Interviewer: The target is a bacterial Activator of Hsp90 ATPase homologue 1/2-like C-terminal domain-containing protein.

Target sequence: MMSNSHAIHAEPLRLTRELKAPRQLVFEAWTQPEHLQNWMFPKQGFACEYVSVDIRAGGSSLHKMTTPSGYEMWLLTQYEVVSPPDRLVFRQYSSNTAGEIVPNTQISNWPPEIRATVTLEEVGDKTKLAFIWEPINPTAEEAEAFEAARDQHGQGWGGGLNQLELYLGNVSKQ

Starting nanobody, numbered sequentially: DVQLVESGGGLVQPGGSLRLSCAASESFFRRFGMAWYRQGPGEQRELVAVIDLNGETNYADSVKGRFTISRDNAKNMVYLLMSNLRPEDTAVYYCNRLLFEPWGQGTQVTVSS

A model of the two together, with the target as the first chain:
Amino acid sequence: MMSNSHAIHAEPLRLTRELKAPRQLVFEAWTQPEHLQNWMFPKQGFACEYVSVDIRAGGSSLHKMTTPSGYEMWLLTQYEVVSPPDRLVFRQYSSNTAGEIVPNTQISNWPPEIRATVTLEEVGDKTKLAFIWEPINPTAEEAEAFEAARDQHGQGWGGGLNQLELYLGNVSKQ
Amino acid sequence: DVQLVESGGGLVQPGGSLRLSCAASESFFRRFGMAWYRQGPGEQRELVAVIDLNGETNYADSVKGRFTISRDNAKNMVYLLMSNLRPEDTAVYYCNRLLFEPWGQGTQVTVSS
């Protein structure tokens, strides 16, 4: 068993949530644009719009996130695994409006390619969500930028998961 | 150790102009796109202007055409040039990067009628 001892490693962002919703609904919230547009942003006042959508293994989507002041941030997503009801793996990139990969315009040396892994476990009538977010093959500078920002700037995904929790509360109420 | 120091605020009459300045450490400044925010009395802090690492700018509708954000990479400074000021522009102004919670002291701008 040979490992690449020269690989650059950055410690991943790891988040967990216990969501008061059935696992199938949580999975749909991650894989349907009509759901995604209601929660895929870090805070109230942001907007999200999916411009193109193909959420399947090997597919991609292009969306924009718009701040309350109208500043747009574009993201390309490429899906590795879309396995209902419990597993989603994708890579995300900063993008221009045409879906071309570009350097992040807000953070210098930000890793160009970051993998997200979403795992859902059924726990009674609730769902345990585990989220892992880590750069793919970063340079040393990119790994340092990611780790320096991970806990503080992971507020974007922490905020996003809070929005998901709020959204699911509205959708799944009895 | 990040320190953001805003300056250039003051009392100005409606229709007047001010230039706000923001000093940041070299490492903070070179690492991030920058923004100006403001917080009026009893209000939540709002994003006013953004300048990204490529120098592209964006403005809240309430200040478009009146405010200009710029950056001076040689001096590690960000500026907000405010013209045609109105009483509703009265606020404490802060600089920071997008989505970052620690704030400096800000600089007070008061537009008195």

Designer: Every structure and binding effect here is inferred by computation, not observed.

Interviewer: In round one, the binder's R30 grazes target S108, and its G33 shares a backbone hydrogen bond with target Q106. Evaluate R30K with G33S: better binder, worse, or equivalent?

Designer: A much worse binder is predicted, with no reliable placement on the target. Serine may crowd the backbone pairing, though either CDR1 mutation could be responsible.

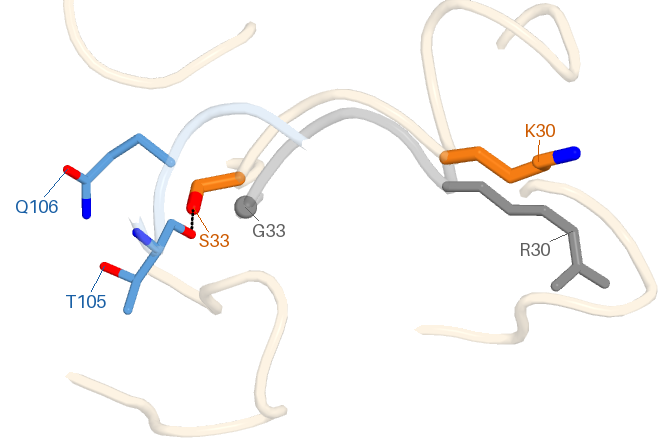
G33S and R30K near target T105 and Q106, with old side chains gray, new ones orange and target residues blue. Dashes in these pictures mark polar contacts in a single prediction; the text follows the consensus of the predictions, so the two can differ.

Interviewer: The binder's D52 rests against target T105, while R97 has no steady partner. Would you expect D52M with R97Q to loosen the hold?

Designer: Yes, the predicted hold loosens greatly, and no dependable complex emerges. Methionine may be too long beside T105, but the arginine is lost too, so the cause is uncertain.

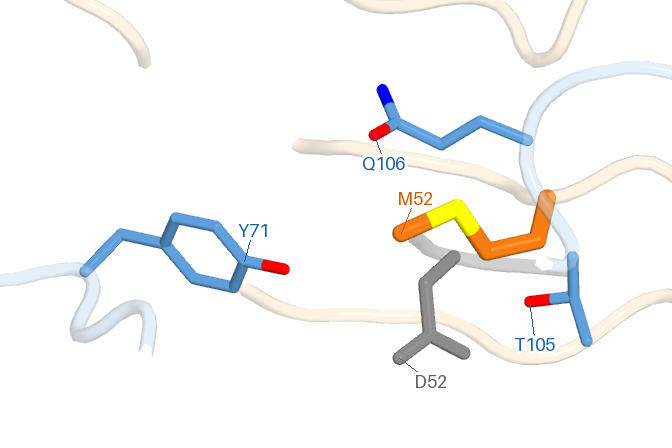
D52M beside target Y71, T105 and Q106.

Interviewer: Take the binder's R30, G33 and D52 again, by target S108, Q106 and T105 respectively. Do R30S, G33L and D52F weaken binding?

Designer: Yes, severely in the prediction, and the binder's position is unresolved. Two bulky side chains plausibly keep it from lying close to this target loop.

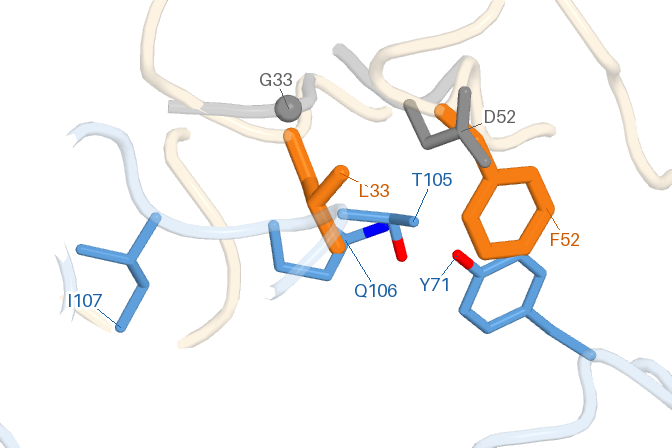
D52F and G33L, overlaid on the earlier pose, near target Y71, T105, Q106 and I107.

Interviewer: The binder's R31 pairs its backbone with target S108, and L98 leans on target Y71 and Q106. For R31D with L98T, which way does binding move?

Designer: Sharply downward, as modelled, with no trustworthy arrangement. Reversing a charge and shrinking a hydrophobic side chain could each be costly.

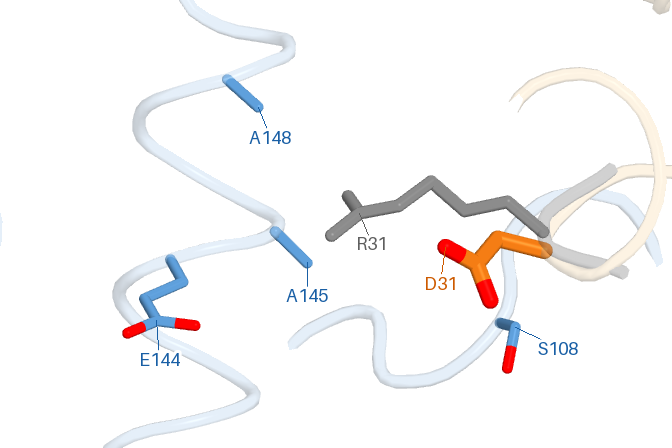
R31D, overlaid on the earlier pose, near target S108, E144, A145 and A148.

Interviewer: The binder's N54 brushes target T105, and L98 meets target Y71 and Q106. Predict the effect of N54R with L98F on complex formation.

Designer: It is predicted to be disfavoured. R54 settles against T105, F98 additionally reaches target M73, and the binder's D52 gains a hydrogen bond to T105. These extra contacts don't explain the decline.

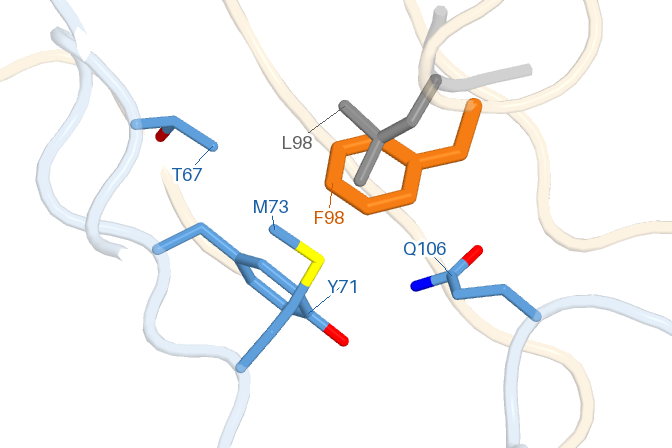
L98F among target T67, Y71, M73 and Q106.

Interviewer: The binder's F32 touches target I107. Its L53 lies along target T105 through S108, bonding backbone to backbone with T105. Is F32L with L53M better, worse, or equivalent?

Designer: Far worse by prediction, with no convincing docked structure. Both replacements are hydrophobic, so shape may matter here, whether the ring at 32 or the branching at 53.

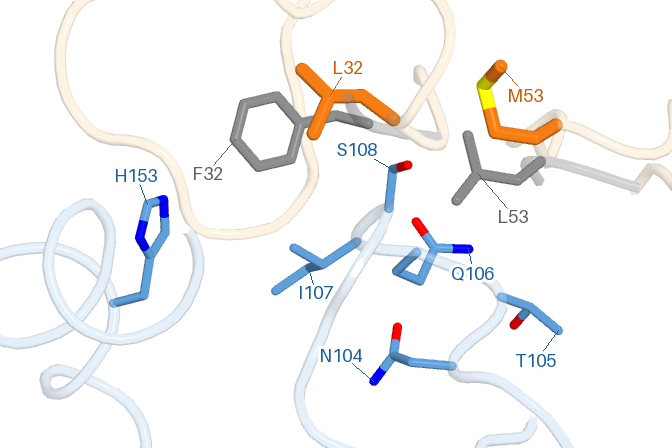
L53M and F32L, overlaid on the earlier pose, near target N104 through S108 and H153.

Interviewer: The binder's F32 contacts target I107, and F100 contacts target Q152. Would F32Y with F100M loosen the hold?

Designer: No, it is predicted to tighten, and this becomes the reference. Both contacts persist, with tyrosine keeping a ring against I107. The binder's D52 gains a hydrogen bond to target Y71, and its N58 gains one to the target's G70 backbone. The binder may sit better overall, but neither mutation can be credited alone.

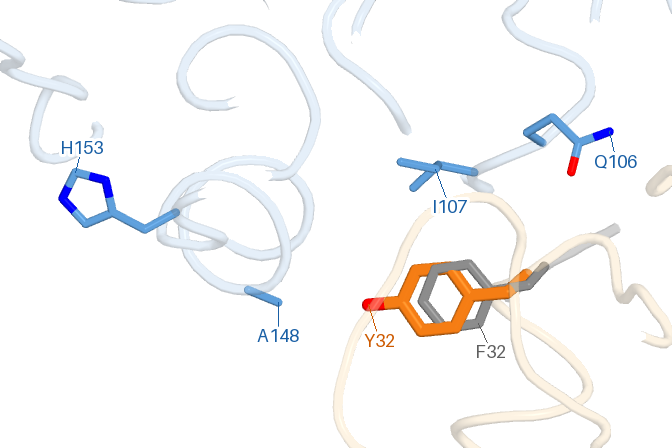
F32Y near target Q106, I107, A148 and H153.

Interviewer: In CDR2, E56 has no steady partner, while N58 touches target G70 and Y71 and hydrogen-bonds to their backbones. Does E56R with N58S weaken binding?

Designer: No, predicted binding strengthens greatly, so both mutations enter the reference. R56 just reaches Y71. S58 hydrogen-bonds to the backbones of target S69 and Y71, and to the S69 side chain. The binder's Y59 gains a backbone bond with S69, though M100 leaves target Q152. Shorter serine may let the backbones approach, and arginine may suit the nearby target E72 better than glutamate does.

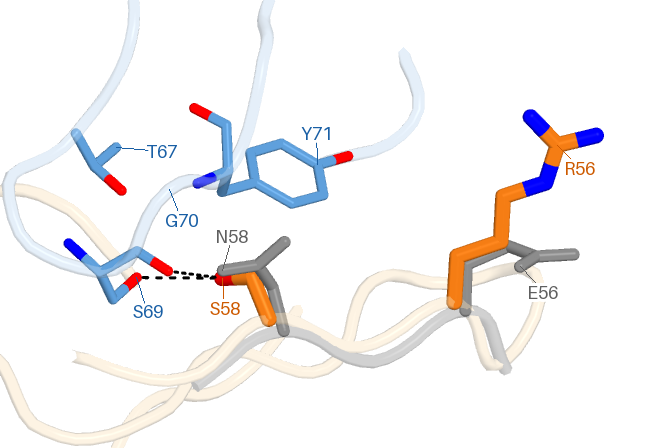
N58S and E56R near target T67, S69, G70 and Y71.

Interviewer: The binder's G33 has its backbone bond to target Q106, and T57 makes no lasting contact. Which direction for G33A with T57I?

Designer: Essentially no change is predicted, so the reference stays. A33 keeps the bond and nestles against Q106, so a methyl group seems to fit. I57 finds no partner. The binder's D52 and R56 gain hydrogen bonds, perhaps offset by L53 leaving Q106 and L98 leaving target T67 and M73.

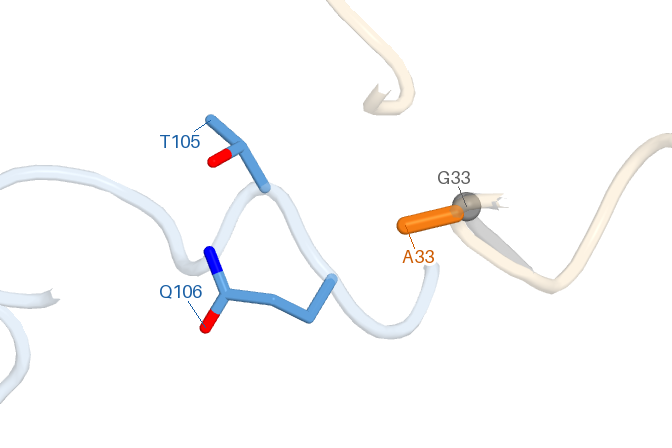
G33A beside target T105 and Q106.

Interviewer: The binder's S58 hydrogen-bonds to target S69 and Y71, and R97 now touches target H153. What do S58E and R97K do to complex formation?

Designer: It is predicted to be strongly disfavoured, with no credible binding geometry. Long, charged glutamate probably fits poorly where serine tucks against the backbone, although the lysine may contribute.

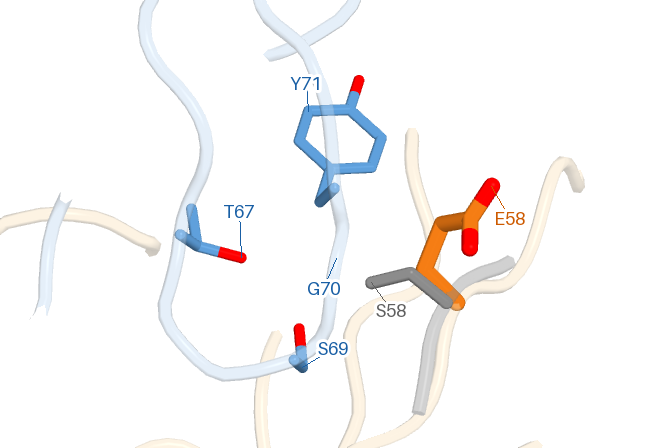
S58E near target T67, S69, G70 and Y71.

Interviewer: In CDR3, L98 contacts target T67, M73 and Q106, and E101 forms a salt bridge with target K43. Evaluate L98T with E101W.

Designer: A much poorer binder is predicted. T98 hydrogen-bonds to Q106 but loses T67 and M73, while W101 trades the salt bridge for a backbone hydrogen bond to target Q155. The binder's L99 and M100 lose contacts too. The new bonds apparently cannot replace hydrophobic contact and charge pairing.

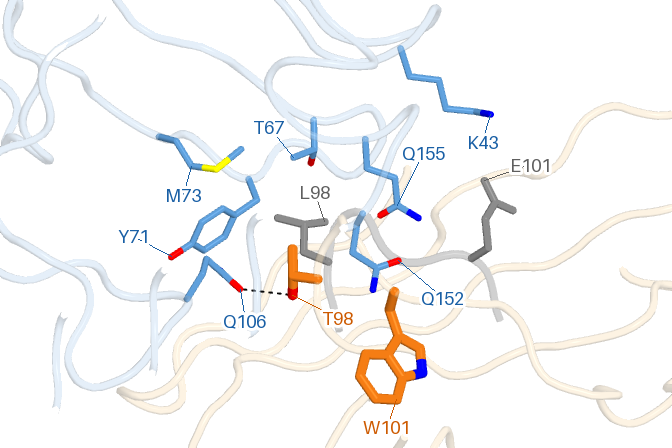
L98T and E101W near target K43, T67, Y71, M73, Q106, Q152 and Q155.

Interviewer: The binder's Y59 pairs its backbone with target S69, and L98 again meets target T67, M73 and Q106. Would Y59D with L98D loosen the hold?

Designer: Yes, drastically, according to the prediction. D59 only skims S69, D98 only skims Q106, and the binder's L99 loses target P42. Aspartate is probably ill suited to the partly hydrophobic patch at 98, but the lost backbone bond could matter as well.

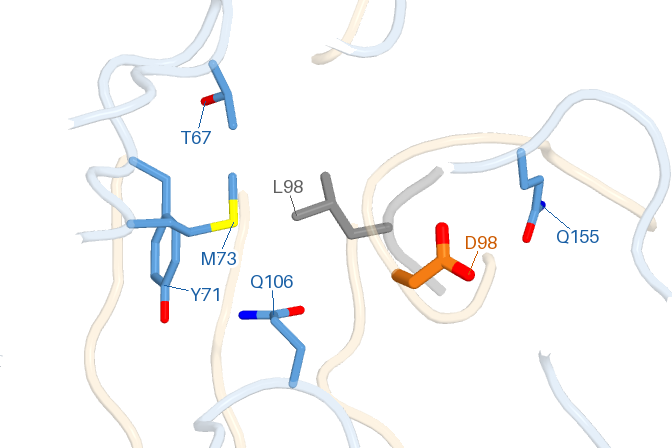
L98D near target T67, Y71, M73, Q106 and Q155.

Interviewer: The binder's R31 now has a salt bridge to target E144 besides its backbone bond to S108, and M100 touches target H153. Does R31K with M100W weaken binding?

Designer: No, predicted binding looks about the same, and the reference stands. K31 keeps the backbone bond without the salt bridge, and W100 hardly reaches target Q155. That suggests neither lost contact is essential.

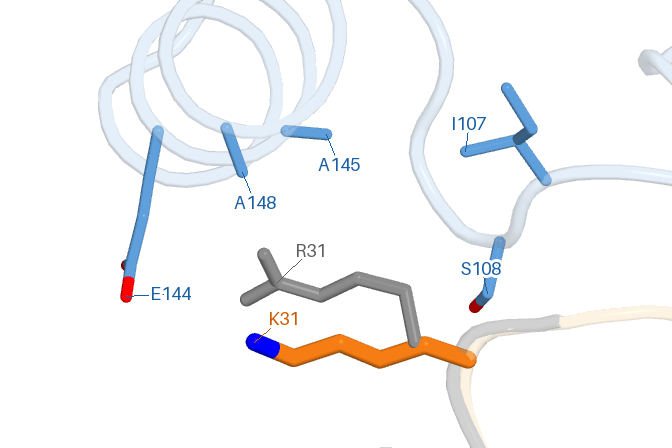
R31K near target I107, S108, E144, A145 and A148.

Interviewer: The binder's F29 has no steady contact, G33 bonds to the target's Q106 backbone, and N54 grazes target T105. Which way does binding go with F29V, G33A and N54D?

Designer: Upward in the prediction, and all three join the reference. A33 adds contact with Q106, while V29 stays uninvolved and D54 peripheral. The binder's D52 gains a hydrogen bond to T105 and R97 meets target A149, though S58 loses its bond to target Y71 and L98 leaves target T67 and M73. G33A brought no gain alongside T57I, so the other mutations may contribute, in ways the contacts don't reveal.

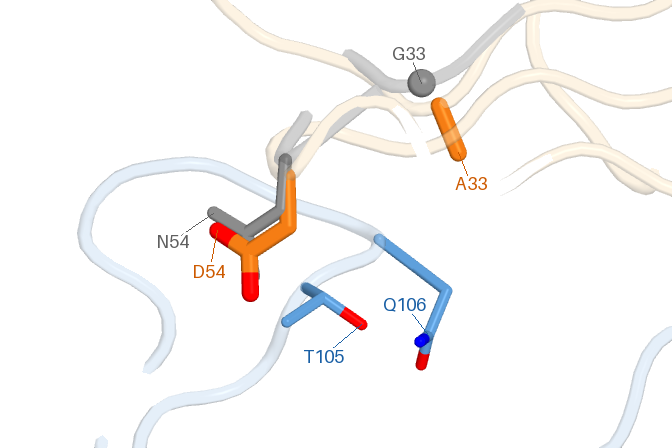
G33A and N54D near target T105 and Q106.

Interviewer: The binder's R30 brushes target S108, R31 engages target S108 and E144, and D52 hydrogen-bonds to target Y71 and T105. Predict complex formation with R30N, R31N and D52H.

Designer: It is predicted to be heavily disfavoured, so the reference stays. H52 keeps both hydrogen bonds and N30 still brushes S108, but N31 loses the salt bridge. The binder's L47 shifts from target T67 and S69 to Y71, and S58 loses its bond to the S69 backbone. Since K31 managed without that bridge, histidine's bulk or the removal of two positive charges seems a likelier cause.

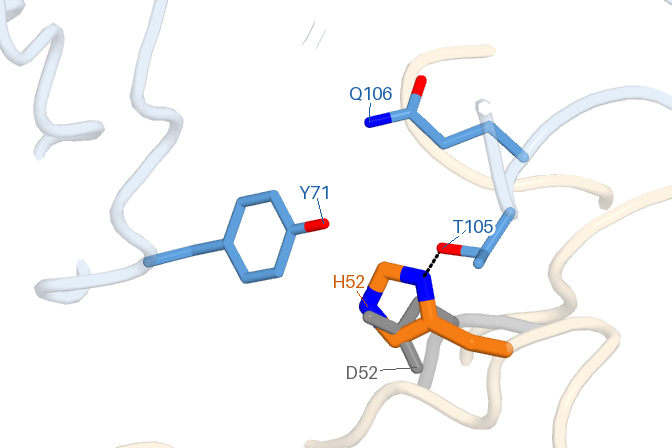
D52H beside target Y71, T105 and Q106.

Interviewer: Which design is best overall, and what does this target want?

Designer: The best carries F29V, F32Y, G33A, N54D, E56R, N58S and F100M. It is predicted to bind far better than the start, with a confidently modelled interface.

Final sequence: DVQLVESGGGLVQPGGSLRLSCAASESFVRRYAMAWYRQGPGEQRELVAVIDLDGRTSYADSVKGRFTISRDNAKNMVYLLMSNLRPEDTAVYYCNRLLMEPWGQGTQVTVSS

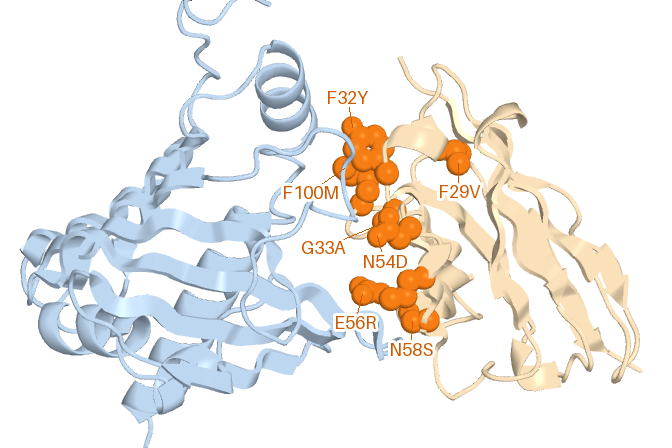
The whole final complex, with the target pale blue, the binder pale orange and side chains that differ from the start as orange spheres.

Designer: The predictions favor close backbone pairing with two target loops. Along target T105 to S108, the binder's R31, A33 and L53 supply those bonds, with an aromatic at 32 against I107, glycine or alanine at 33, and aspartate at 52 linking T105 and Y71. Around target S69 to E72, they favor small, polar S58, the backbone of Y59, and R56 reaching Y71 and the E72 backbone. In CDR3, they favor leucines at 98 and 99 against target Y71 and F46, and glutamate at 101 opposite target K43. Position 100 looks more forgiving.

They argue against bulk at 33 or 52, acids at 31, 58 or 59, polar residues at 98, and replacing R30 or R97. Those mutations all come in combinations, so each warning is an inference.